Mutations in a minibinder against the molybdopterin synthase catalytic subunit

A strand-borne tryptophan marked the binding site on the molybdopterin synthase catalytic subunit from a Rickettsiales bacterium, with a second tryptophan nearby and a lysine-rich helix alongside. A 94-residue minibinder covered this surface with two helices and its N-terminal loop. All structures and binding effects were computed, and none was tested experimentally.

Target: MKIYIQKKKIDFPEKLKEFSSLNKFSGSINLFLGKVRNKSKYGLVNFIEIENYKKMSLSQITNIALKAVKKWTLDDILVIHRYGKIAAGEDIVLILVASKHRKAGLDAIKFVINWLKIKATFWKKEITTNGEFWVEQSSDDLQIMRR

Starting binder: DDPEVPEFDDENMKKLDLLFEVAWKFKAKMMKKIKKKPNAKVKDIPKIMKKFFKIIDKGLKKAEKQTIEEFEESLEEIYEELVELVEELDEILQ

The starting binder was the first running best. All mutations were in the binder; residues with three-letter names belong to the target unless assigned to the binder.

(1) P3E+K35I replaced a loop proline lying against Lys54 and Leu58, and a first-helix lysine that paired with Glu136 but sat near Lys41. The mutant was predicted to bind better and became the running best. The new glutamate made no stable contact, the isoleucine packed against Glu136, and binder Met31 reached Val135. Relief of repulsion from Lys41 may have outweighed the lost salt bridge.

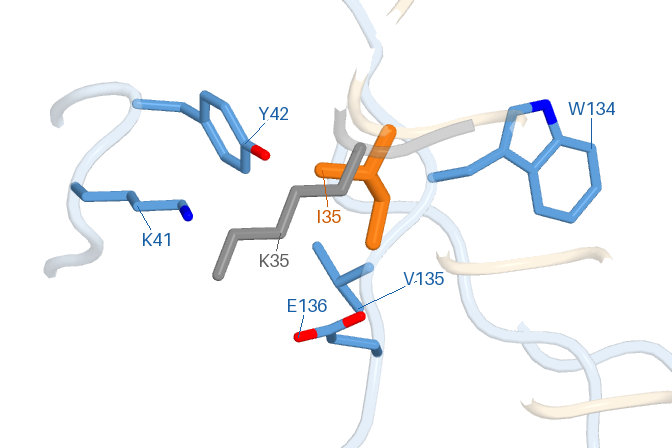
K35I near target Lys41, Val135 and Glu136, with the old side chain gray, the new one orange and target residues blue. Throughout, dashed lines are the polar contacts of just the one model drawn; the text counts only contacts that most of the models share.

(2) F8L+M13I+W24F changed a loop phenylalanine on Leu66, a methionine on Leu66 and Lys67, and a tryptophan on Lys119. Predicted affinity was lower. The leucine retained Leu66 and the new phenylalanine added Ile118 and Met145, but the isoleucine only grazed Asn63 and Lys67, perhaps lacking methionine's reach.

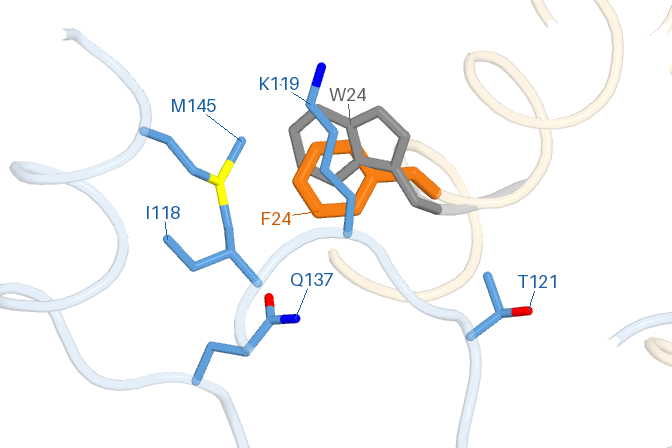
W24F beside target Ile118, Lys119 and Met145.

(3) F20W+I45V+F53I altered residues that contacted, respectively, Ser59 and Gln60; Trp134; and Glu51, Asn52, Tyr53 and Trp123. Predicted binding was weaker. The tryptophan added Met56 and Trp115 and the valine kept Trp134, but position 53 now touched only Tyr53. Losing a broad aromatic face there probably cost more than was gained elsewhere.

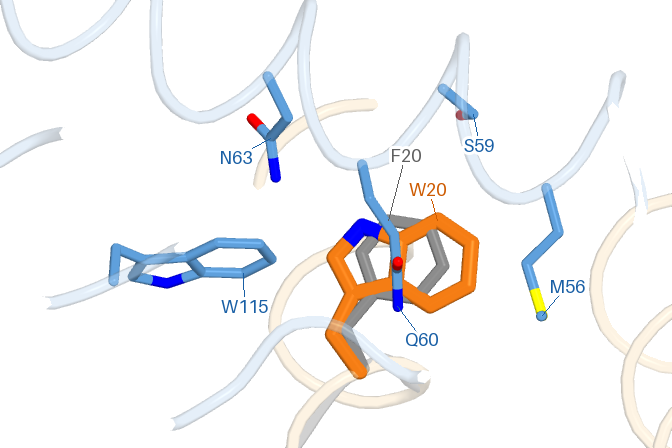
F20W among target Met56, Ser59, Gln60 and Trp115.

(4) P46M+M49I replaced a second-helix proline that scarcely reached Trp134 and a methionine on Glu51 and Trp123. Predicted affinity was higher, and both mutations were carried forward. The new methionine packed against Glu51 and Trp134, while the isoleucine touched both tryptophans. Together they appeared to give the indole rings better nonpolar cover.

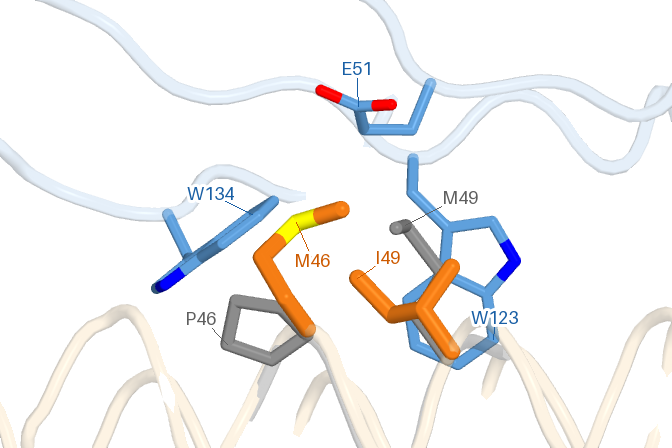
P46M and M49I against target Glu51, Trp123 and Trp134.

(5) F8Q+E21K+E64D changed the phenylalanine on Ser59, Thr62 and Leu66, and glutamates paired with Lys119 and Lys55. This mutant was predicted to bind worse. None of the new residues held a contact. Lost aromatic packing and a positive charge in place of Lys119's partner were both plausible causes.

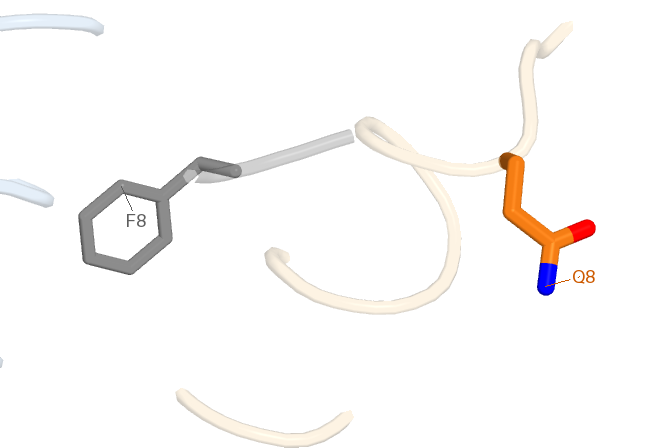
F8Q, with the old binder laid onto the new pose and no target residue close enough to draw.

(6) M46F+F53M exchanged the methionine on Glu51 and Trp134 and the phenylalanine spanning Glu51, Asn52, Tyr53, Met56 and Trp123. Predicted binding was much weaker. Position 46 kept its partners, but position 53 lost Met56 and Trp123, and binder Asp57 lost a salt bridge to Lys55. As in mutant 3, an aliphatic chain seemed a poor substitute for the ring.

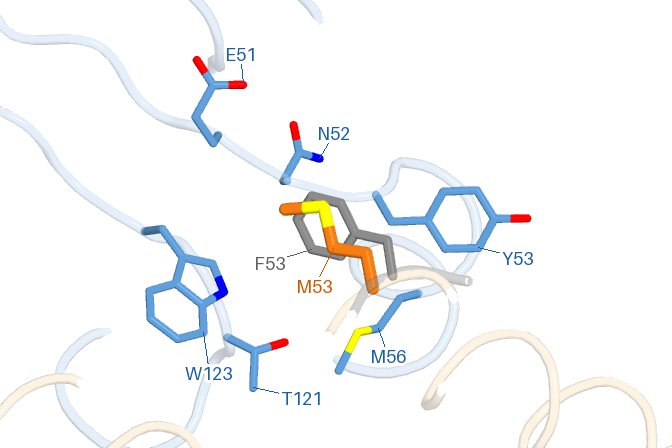
F53M near target Tyr53, Met56 and Trp123.

(7) F20T+I49W+E64Q replaced the phenylalanine on Met56, Ser59 and Gln60, the isoleucine on both tryptophans, and the glutamate paired with Lys55. The result was lower predicted affinity. The threonine made only a hydrogen bond to Gln60, and the glutamine had no stable partner. The new tryptophan kept both target rings, but its bulk may have displaced binder Met30 from Trp123 and binder Met31 from Val135 and Glu136.

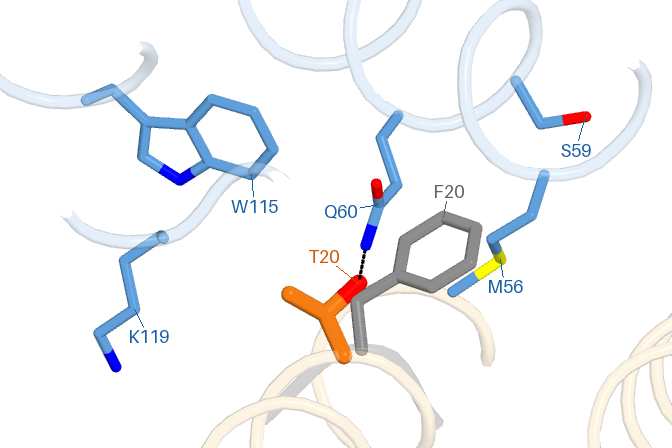
F20T near target Met56, Ser59 and Gln60.

(8) I49N+L60T put polar side chains in place of the isoleucine on Trp123 and Trp134 and a leucine on Lys55 and Met56. The mutant was predicted to bind far worse. The asparagine retained only Trp123, the threonine had no lasting contact, and binder Phe20 lost Met56. Stripping nonpolar cover from both patches was the likely cause.

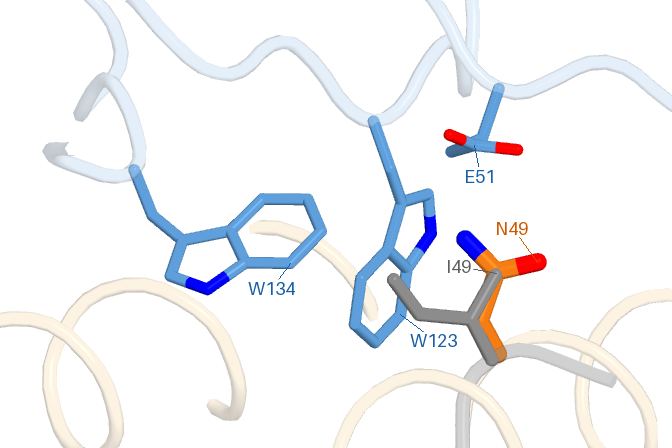
I49N beside target Glu51, Trp123 and Trp134.

(9) I34V+I56L changed isoleucines resting on Trp134 and Met56, respectively. Predicted affinity was essentially unchanged, and the running best was retained. Both replacements kept their partners, suggesting some tolerance for similar aliphatic side chains.

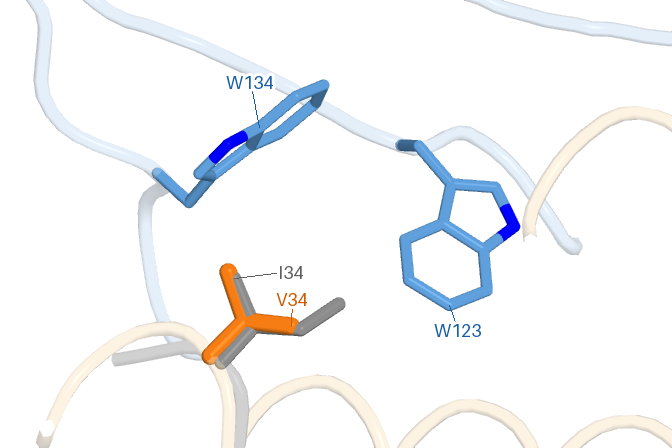
I34V near target Trp123 and Trp134.

(10) V5S+K27F replaced a loop valine on Thr62 and a lysine that lay against Trp123 and hydrogen-bonded to the Phe122 backbone. Predicted binding was weaker. The serine made no stable contact, while the phenylalanine packed against Thr121, Phe122 and Trp123. Its ring could not donate the hydrogen bond, which may have left the backbone carbonyl unsatisfied.

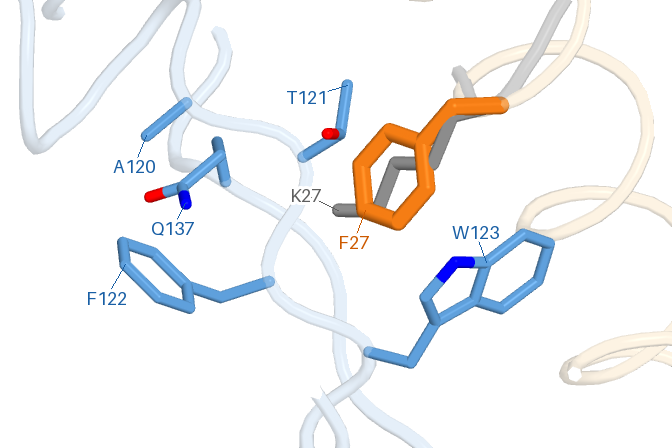
K27F beside target Thr121, Phe122 and Trp123.

(11) F8L+D17P+I49D changed the phenylalanine on Ser59, Thr62 and Leu66, an aspartate bonded to Asn63 and Lys67, and the isoleucine on both tryptophans. Predicted affinity was far lower. The complex could not be modeled reliably, so new contacts were unknown. Proline could have distorted the first helix, and a carboxylate would be costly to bury against the indoles.

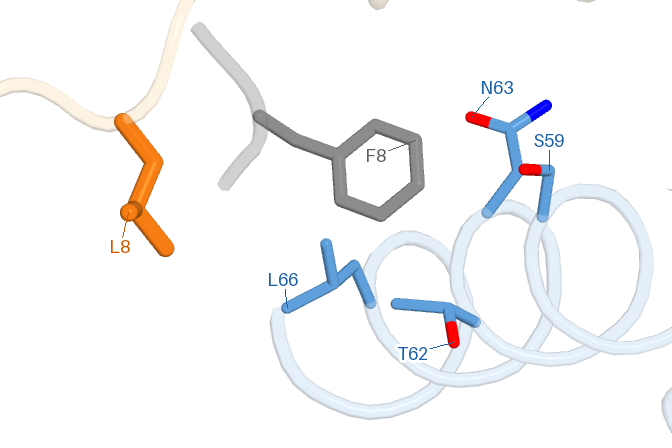
F8L near target Ser59, Thr62, Asn63 and Leu66, with the mutant laid onto the earlier design's pose.

(12) F52Y+I56V+E64F altered a phenylalanine on Met56, Thr121 and Trp123, the isoleucine on Met56, and the glutamate paired with Lys55. Predicted binding was stronger, making this the running best. The tyrosine kept Thr121 and Trp123, the valine kept Met56, and the new phenylalanine just brushed Ser59. Binder residues 57 and 64 both lost salt bridges to Lys55, and the contacts did not explain the gain.

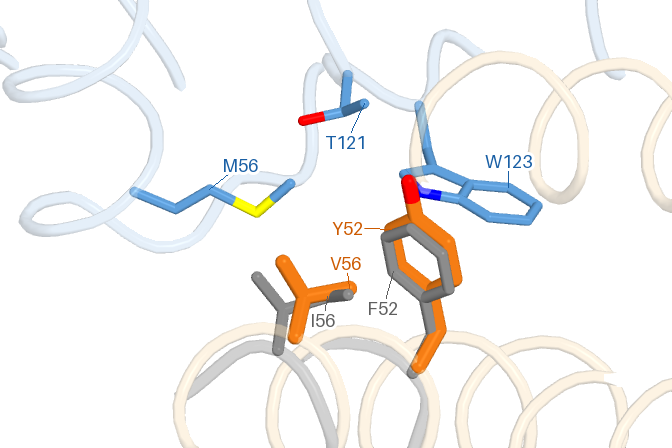
F52Y and I56V near target Met56, Thr121 and Trp123.

(13) E4Q+D17N neutralized a loop glutamate with no stable partner and the aspartate bonded to Asn63 and Lys67. The mutant was predicted to bind worse. The glutamine remained free, the asparagine hydrogen-bonded to both partners, and binder Met13 lost Leu66. A neutral amide probably could not replace the salt bridge to Lys67.

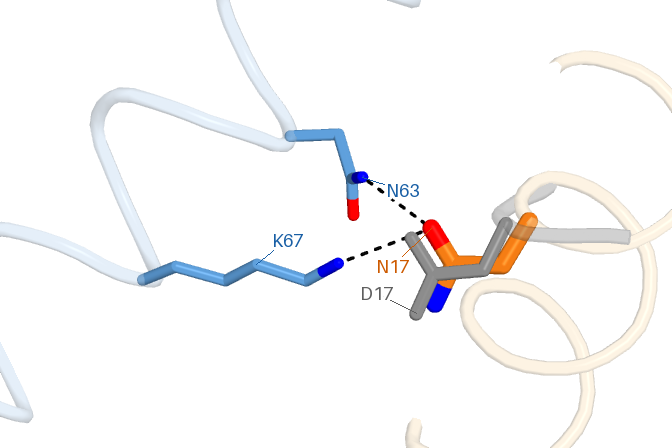
D17N with target Asn63 and Lys67.

(14) D2L+F20Y changed a loop aspartate lying against Tyr4 and the phenylalanine on Met56, Ser59 and Gln60. Predicted affinity was lower. The leucine only skimmed Lys55, whereas the tyrosine kept the ring's contacts and added a hydrogen bond to Ser59. Losing Tyr4 or desolvating the hydroxyl may have offset that bond.

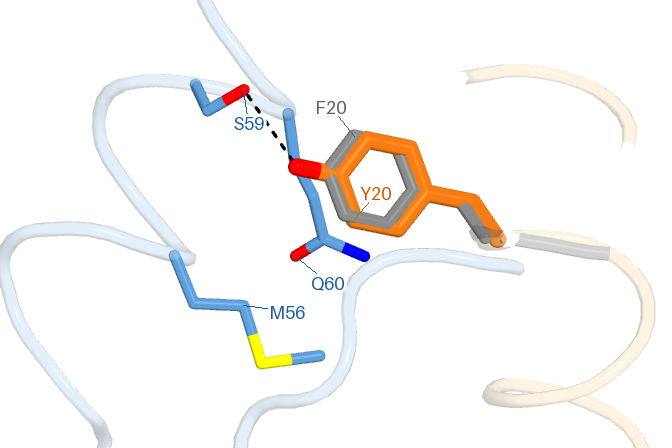
F20Y against target Met56, Ser59 and Gln60.

(15) F8L+M13I+W24L replaced the phenylalanine on Ser59, Thr62, Asn63 and Leu66, the methionine on Asn63, Leu66 and Lys67, and the tryptophan on Lys119. Much weaker binding was predicted. Position 8 lost Ser59, and the isoleucine again made only glancing contact. Position 24 still touched Lys119, but binder Glu21 lost its salt bridge to that lysine. The shorter side chains probably loosened packing along the target's helix.

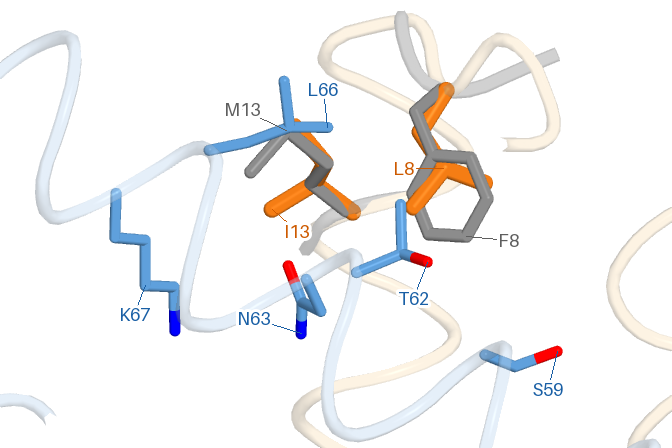
F8L and M13I along target Ser59, Thr62, Asn63, Leu66 and Lys67.

Mutant 12 was the best overall, carrying P3E+K35I+P46M+M49I+F52Y+I56V+E64F. It had a confidently modeled interface and was predicted to bind far better than the starting binder.

Final binder: DDEEVPEFDDENMKKLDLLFEVAWKFKAKMMKKIIKKPNAKVKDIMKIIKKYFKIVDKGLKKAFKQTIEEFEESLEEIYEELVELVEELDEILQ

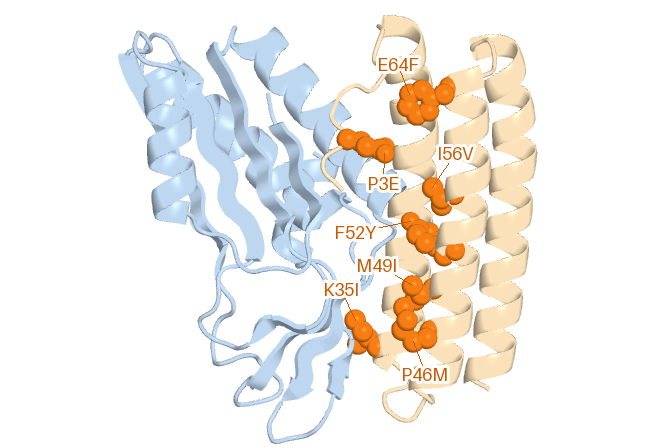
The final complex, with the target pale blue, the binder pale orange and side chains that differ from the start as orange spheres.

Because mutations came in groups, preferences at single positions remained inferences. The predictions favored nonpolar cover for Trp123 and Trp134, with methionine at binder position 46, isoleucine at 49, an aromatic ring at 52 and phenylalanine at 53. Along the target's helix they favored phenylalanine at 8 and 20, methionine at 13, an aliphatic residue at 56 and leucine at 60, with tryptophan at 24 on Lys119. The favored polar anchors were binder Asp17 for Lys67, binder Glu21 for Lys119 and binder Lys27 for the Phe122 backbone; salt bridges to Lys55 and Glu136 appeared dispensable. Changes to avoid, by these predictions, were polar or very bulky residues at 49, loss of the rings at 8, 20 or 53, proline within the first helix, and removal of the charges facing Lys67 and Lys119.